Mutations in a nanobody against a DUF4160 domain-containing protein, one variant after another

The target is a DUF4160 domain-containing protein from the Bacteroidota/Chlorobiota group, and the binder is a nanobody.

Target sequence: MPTVFEILGYRFFFYSNESNEPIHVHVEKGDAEAKIWMNPILEQYAYGFKSRERKEIIKLAKENSDKIIKSWNEHFKK

Starting binder sequence: QVQLQESGGGLVQAGGSLRLSCTVSGRTSIVRVLGWFRQAAGKGREFVAAMNTIDGSTYHTDSVKGRFTISKDSAKNTMYLQMNSLKPEDTAVYYCAHSRHLEIQQGDEDYDNWGQGTQVTVSS

All structures here were computed, and each effect on binding was judged from those models and not from any measurement.

A change was made to the binder: L102I. The predicted outcome for binding was a large decline from the baseline, meaning the best design so far, which at this point was the starting design. Residues are numbered sequentially along each chain. Leu102 sits in CDR3, the third variable loop of the binder, where its side chain packed against Glu33, Tyr45 and Tyr47 of the target while its backbone hydrogen-bonded to Tyr15 and Glu33. With isoleucine there, the model settled on no reliable placement, so the new contacts could not be read. The two residues are equally greasy and differ only in where the side chain branches, which does not readily explain so large a drop. Leu102 stayed.

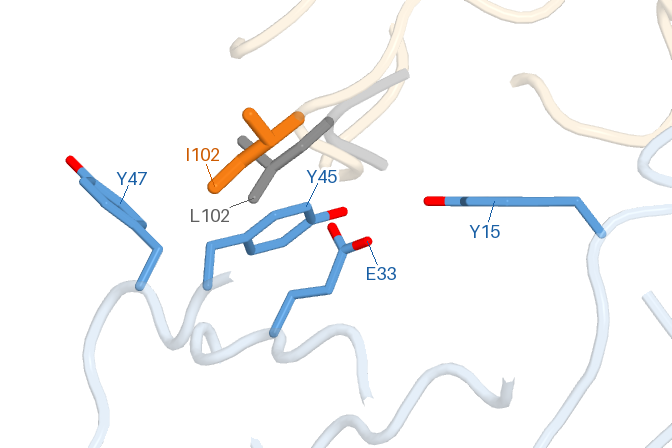
Close-up of L102I with target residues Tyr15, Glu33, Tyr45 and Tyr47; the old side chain is gray, the new one orange and the target's residues blue. Dashes in these pictures mark polar contacts in a single prediction; the text counts only contacts that most of the models share.

For the binder carrying E103L, the modelled association with the target was strongly disfavored relative to the baseline. Glu103, also in CDR3, formed a salt bridge with the target's Lys35, hydrogen-bonded to Tyr45 and packed on Tyr15, Lys35 and Tyr45. Its backbone added a hydrogen bond to Tyr15. The one awkward feature was the target's Glu21, a like charge close by. The leucine could not be placed with confidence, but it has no charge to pair with Lys35, and losing that pairing probably outweighed any relief from Glu21. The baseline kept Glu103.

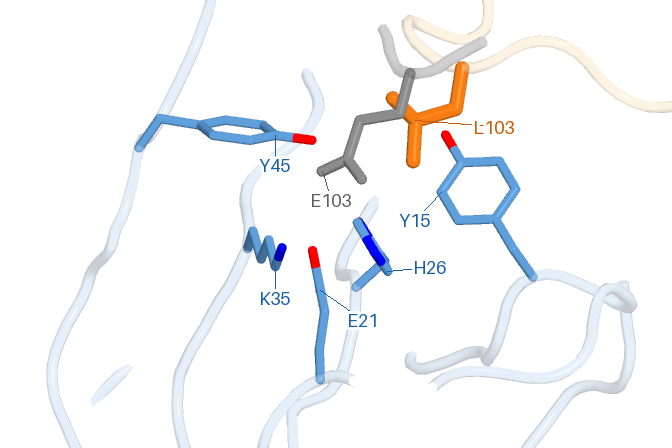
Close-up of E103L with target residues Tyr15, Glu21, His26, Lys35 and Tyr45.

With the variant L102F, E109N and D110Y, binding was expected to decrease relative to the baseline. All three positions lie in CDR3. Leu102 had its packing against Glu33, Tyr45 and Tyr47; Glu109 packed on the target's Ser16; Asp110 packed on Met1 and hydrogen-bonded to Ser16. None of the replacements had a dependable position in the model. Because the mutations came together, the decline cannot be assigned to any one of them, and the baseline was unchanged.

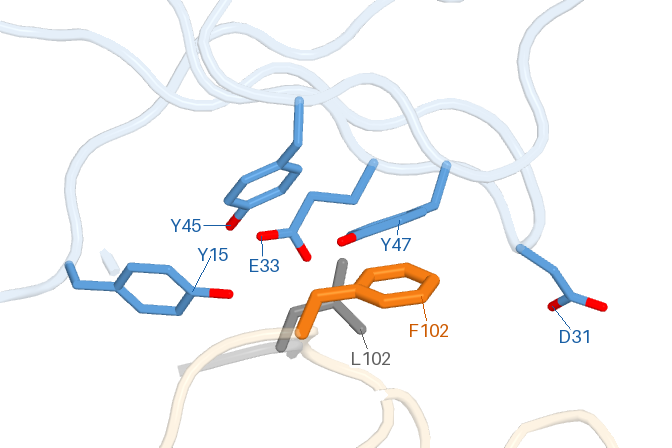
Close-up of L102F with target residues Tyr15, Asp31, Glu33, Tyr45 and Tyr47.

Three changes were made to the binder together: R100H, H101W and G107Q. The predicted outcome was a large decline. In the baseline, Arg100 formed a salt bridge with the target's Glu28, despite having Arg11 as a like-charged neighbor. His101 packed on Met1, Phe13 and Tyr15 and hydrogen-bonded to Glu28, while Gly107 made only slight contact with Asn17. The new side chains had no trustworthy pose. Histidine usually carries less positive charge than arginine, so a weaker pairing with Glu28 may have contributed, but the combination hides each mutation's share. None was carried forward.

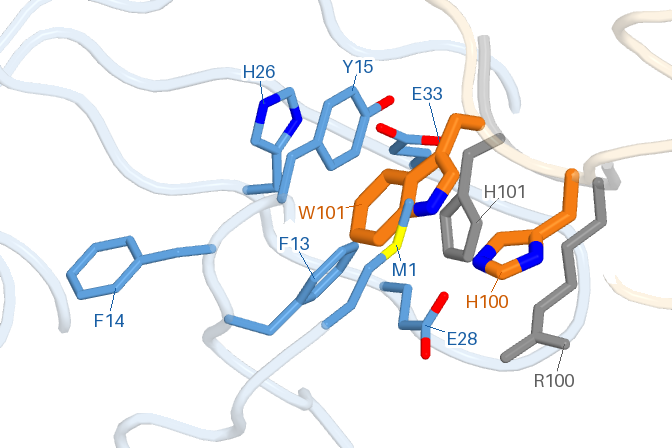
Close-up of H101W and R100H, laid onto the earlier design's pose, with target residues Met1, Phe13, Phe14, Tyr15, His26, Glu28 and Glu33.

For the binder carrying L102R, the modelled association with the target was strongly disfavored relative to the baseline. Arginine replaced the leucine that had packed on Glu33, Tyr45 and Tyr47, and its own position was uncertain. Glu33 might seem a natural partner for a positive charge, yet the prediction went the other way. A likely reason is that a long, charged side chain is a poor substitute for a compact, nonpolar one beside two tyrosines. Leu102 remained in the baseline.

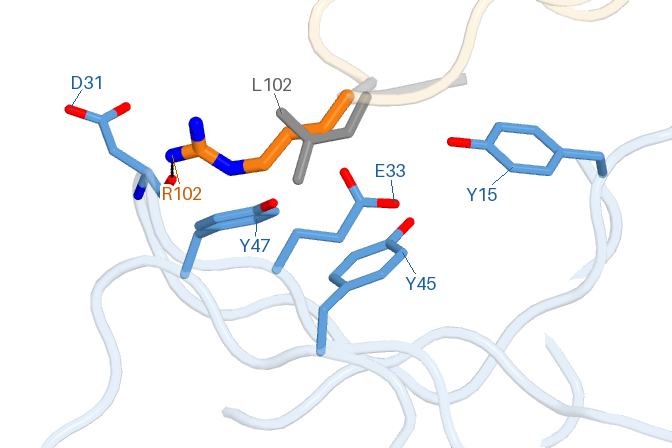
Close-up of L102R with target residues Tyr15, Asp31, Glu33, Tyr45 and Tyr47.

With the D110L variant, binding was expected to decrease relative to the baseline. Asp110, near the end of CDR3, packed on the target's Met1 and hydrogen-bonded to Ser16. The model did not fix where leucine would go. Leucine's side chain cannot form a hydrogen bond, so losing the link to Ser16 may have mattered. Asp110 was retained.

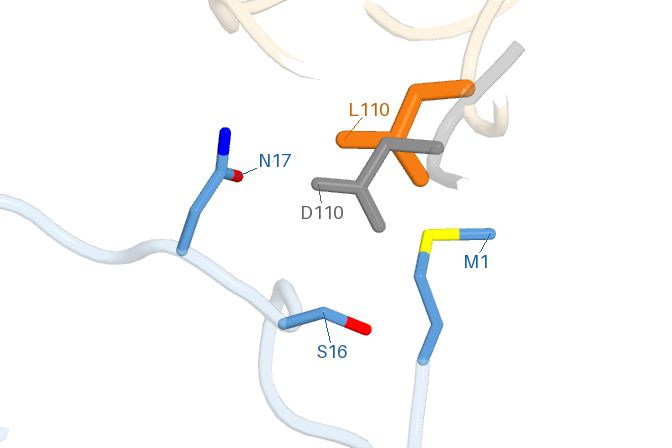
Close-up of D110L with target residues Met1, Ser16 and Asn17.

A change was made to the binder: H101Y. The predicted outcome for binding was an improvement. Tyr101 kept the packing on the target's Met1, Phe13 and Tyr15 that His101 had made, but exchanged the hydrogen bond to Glu28 for one to Arg11. Tyrosine's larger aromatic ring probably suits this mostly nonpolar patch, while its hydroxyl still allows a polar contact. Tyr101 became part of the new baseline.

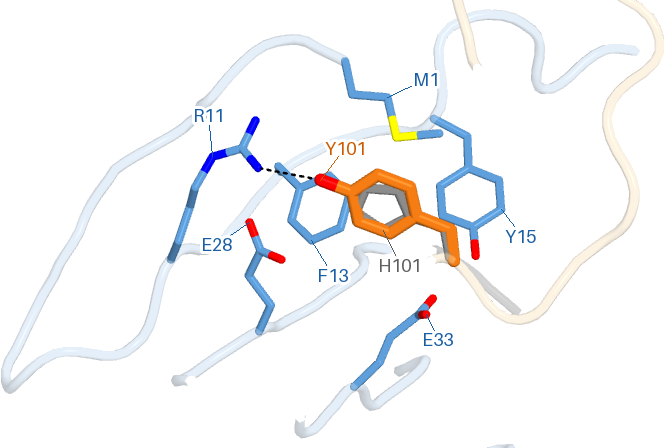
Close-up of H101Y with target residues Met1, Arg11, Phe13, Tyr15, Glu28 and Glu33.

For the binder carrying L102I, Q106Y and G107Q, the modelled association with the target was favored over the baseline. Ile102 reproduced the contacts of Leu102: the same backbone hydrogen bonds to Tyr15 and Glu33, and the same packing on Glu33, Tyr45 and Tyr47. Tyr106, like Gln106 before it, had no lasting contact with the target, and Gln107 only grazed Ser16 and Asn17. Elsewhere, Ile30 in CDR1 now packed on the target's Asp31, while Tyr101 lost its hydrogen bond to Arg11, Glu103 its packing on Lys35, and Gln105 its packing on Tyr15. These contacts do not account for the gain, nor do they show which mutation produced it. All three were carried into the baseline.

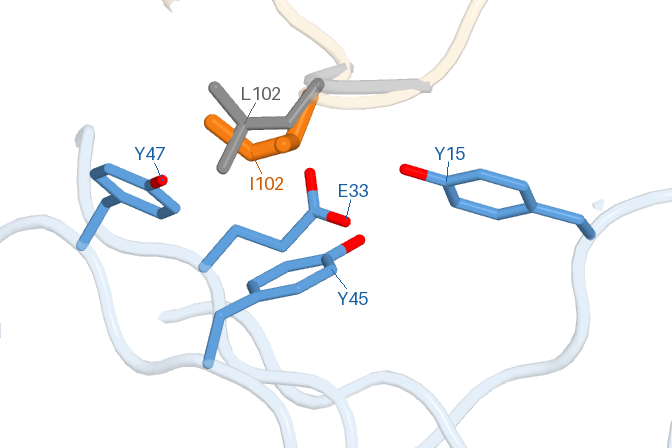
Close-up of L102I with target residues Tyr15, Glu33, Tyr45 and Tyr47.

With the E103W variant, binding was expected to decrease strongly relative to the baseline. Glu103 still held its salt bridge to the target's Lys35 and its hydrogen bond to Tyr45. Tryptophan, which the model could not place securely, offers a broad aromatic surface but no negative charge. As with leucine here, the missing partner for Lys35 is the likeliest cause. Glu103 stayed.

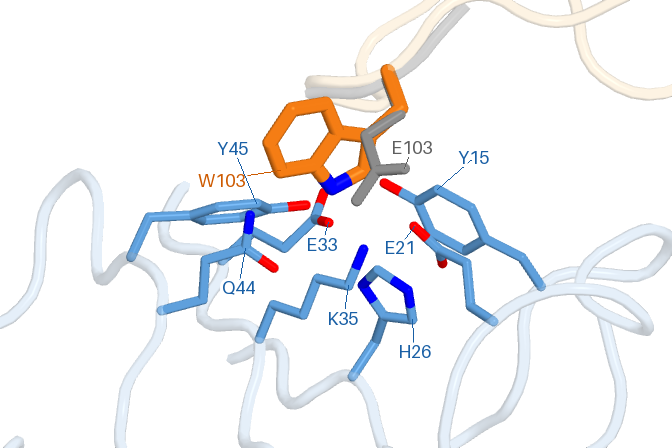
Close-up of E103W, laid onto the earlier design's pose, with target residues Tyr15, Glu21, His26, Glu33, Lys35, Gln44 and Tyr45.

Three changes were made to the binder together: I102Y, E103M and Q107Y. The predicted outcome was a large decline. Ile102 had packed on the target's Glu33, Tyr45 and Tyr47, Glu103 had paired with Lys35, and Gln107 had touched Ser16 and Asn17 lightly. No replacement had a clear pose. Methionine again removed the charge facing Lys35, which fits the losses with other uncharged residues at 103, but the other two mutations may have contributed. The baseline did not change.

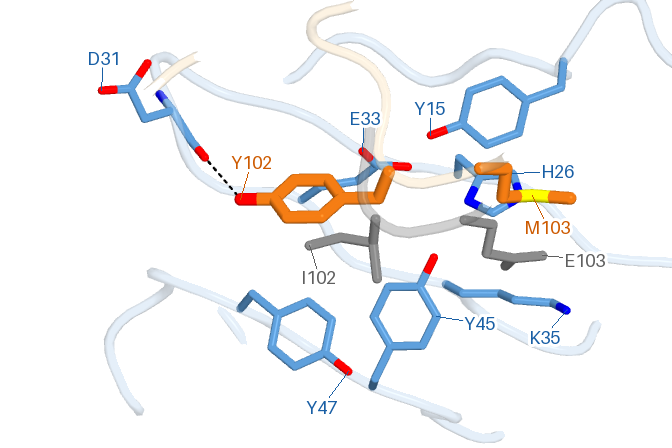
Close-up of I102Y and E103M with target residues Tyr15, His26, Asp31, Glu33, Lys35, Tyr45 and Tyr47.

For the binder carrying Y101H, the modelled association with the target was disfavored relative to the baseline. His101 still packed on Met1, Phe13 and Tyr15 and regained a hydrogen bond to the target's Glu28. Ile104 gained a backbone hydrogen bond to Asn17, and Asp110 one to Ser16. More hydrogen bonds, then, did not bring a better prediction. The smaller ring probably filled the patch less well, in keeping with the earlier exchange in the opposite direction. Tyr101 was kept.

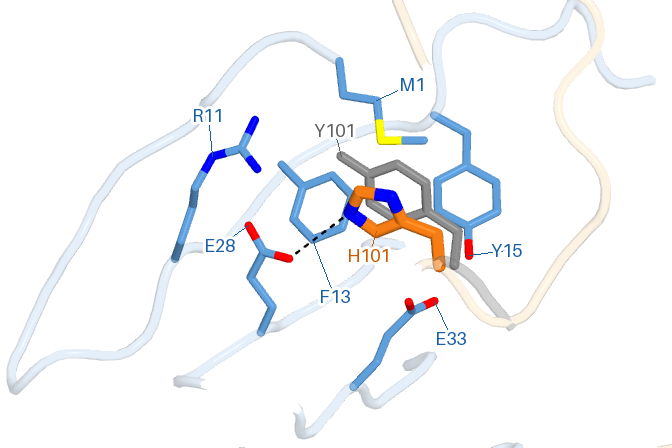
Close-up of Y101H with target residues Met1, Arg11, Phe13, Tyr15, Glu28 and Glu33.

With the E103V variant, binding was expected to decrease strongly relative to the baseline. Valine is small and nonpolar, and its pose was unresolved. It can neither pair with the target's Lys35 nor hydrogen-bond to Tyr45 through its side chain, as Glu103 did, and that is probably why it fared badly. Glu103 was retained.

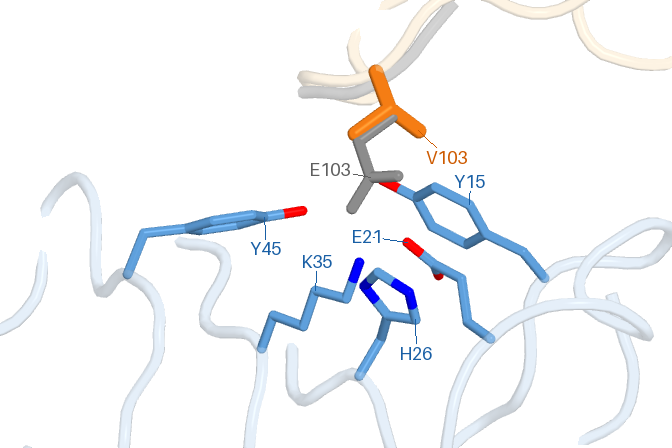
Close-up of E103V, laid onto the earlier design's pose, with target residues Tyr15, Glu21, His26, Lys35 and Tyr45.

A change was made to the binder: D110G. The predicted outcome for binding was an improvement. In this baseline Asp110 packed on the target's Met1 but no longer hydrogen-bonded to Ser16, so there was less to lose than when leucine was tried. Gly110 made only faint contact with Met1. Other parts of CDR3 gained: Glu103 packed on Lys35 again, Gln105 on Tyr15, and the backbone of Ile104 hydrogen-bonded to Asn17. Removing the side chain may have let the loop settle closer. Gly110 joined the baseline.

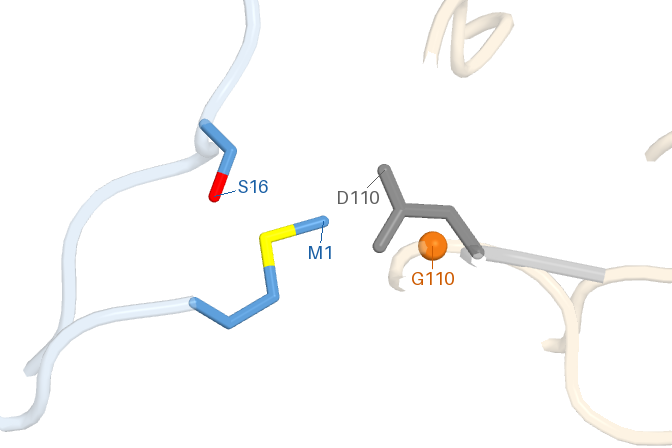
Close-up of D110G with target residues Met1 and Ser16.

For the binder carrying I102L, the modelled association with the target was about on par with the baseline. Leu102 kept the packing on Glu33, Tyr45 and Tyr47 and the backbone hydrogen bond to Glu33. Tyr101 regained its hydrogen bond to the target's Arg11, while Glu103 lost its backbone hydrogen bond to Tyr15. The similar size and greasiness of the two side chains probably explain the near tie. The baseline kept Ile102.

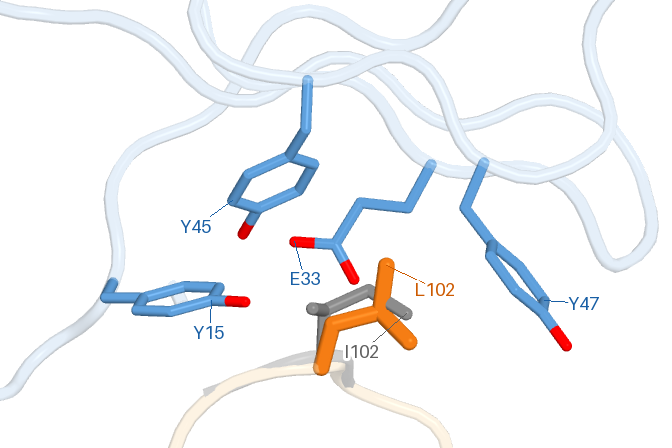
Close-up of I102L with target residues Tyr15, Glu33, Tyr45 and Tyr47.

With the variant I30L, I104T and Q107M, binding was expected to decrease strongly relative to the baseline. Ile30 had only brushed the target's Asp31, and Ile104 had a backbone hydrogen bond to Asn17. The side chain of Gln107 by now hydrogen-bonded to the backbone of Ser16 and packed on that residue. The replacements had no dependable placement. Methionine lacks glutamine's polar amide, a plausible source of some of the loss, but the three effects cannot be separated. None was adopted.

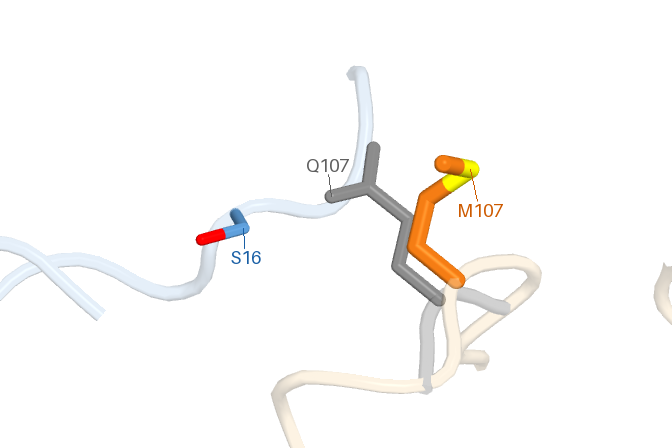
Close-up of Q107M, laid onto the earlier design's pose, with target residue Ser16.

A change was made to the binder: Y106H. The predicted outcome for binding was essentially no change. His106 preserved both the backbone hydrogen bond to the target's Asn17 and the packing on it, which probably explains the similar result. Ile102 lost its backbone hydrogen bond to Tyr15, with no clear penalty. Tyr106 stayed in the baseline.

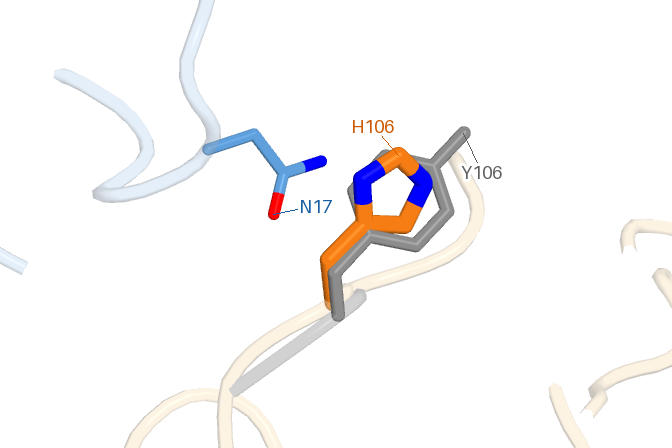
Close-up of Y106H with target residue Asn17.

The best design overall was therefore the baseline that carried H101Y, L102I, Q106Y, G107Q and D110G, with predicted binding far better than that of the starting design.

Final binder sequence: QVQLQESGGGLVQAGGSLRLSCTVSGRTSIVRVLGWFRQAAGKGREFVAAMNTIDGSTYHTDSVKGRFTISKDSAKNTMYLQMNSLKPEDTAVYYCAHSRYIEIQYQDEGYDNWGQGTQVTVSS

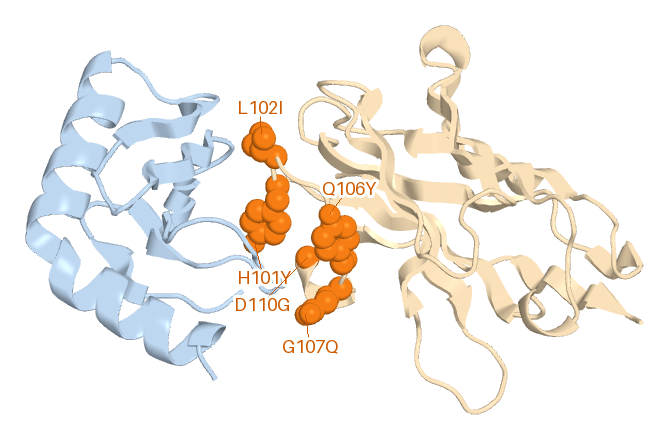
The whole final complex, with the target pale blue, the binder pale orange and the side chains that differ from the start shown as orange spheres.

What this target wants from a binder, as far as the predictions show, is a CDR3 that matches charge with charge and nonpolar surface with nonpolar surface. Position 103 gives the clearest lesson: they favor glutamate, which pairs with the target's Lys35, and every uncharged replacement tried alone fell far behind. Position 101 favors tyrosine over histidine against Met1, Phe13 and Tyr15, a preference seen in both directions. Position 102 favors a medium-sized nonpolar side chain beside Tyr45 and Tyr47, and arginine should be avoided. Leucine and isoleucine were nearly equal in the later design, although isoleucine did badly in the starting one, so the surrounding sequence matters. Larger aromatics at 102 were tried only alongside other mutations and remain unsettled.

At position 110, glycine was favored over aspartate in the later design, and leucine was disfavored in the earlier one, so a bulky nonpolar residue looks unwise. Position 106 tolerated tyrosine or histidine near Asn17. Glutamine at 107 reaches the backbone of Ser16 in the final model, but its own contribution was never isolated. Arg100, facing Glu28, and Arg27 and Arg32, both facing Asp31, suit the target's acidic residues and are sensible to keep, though no mutation tested any of them alone.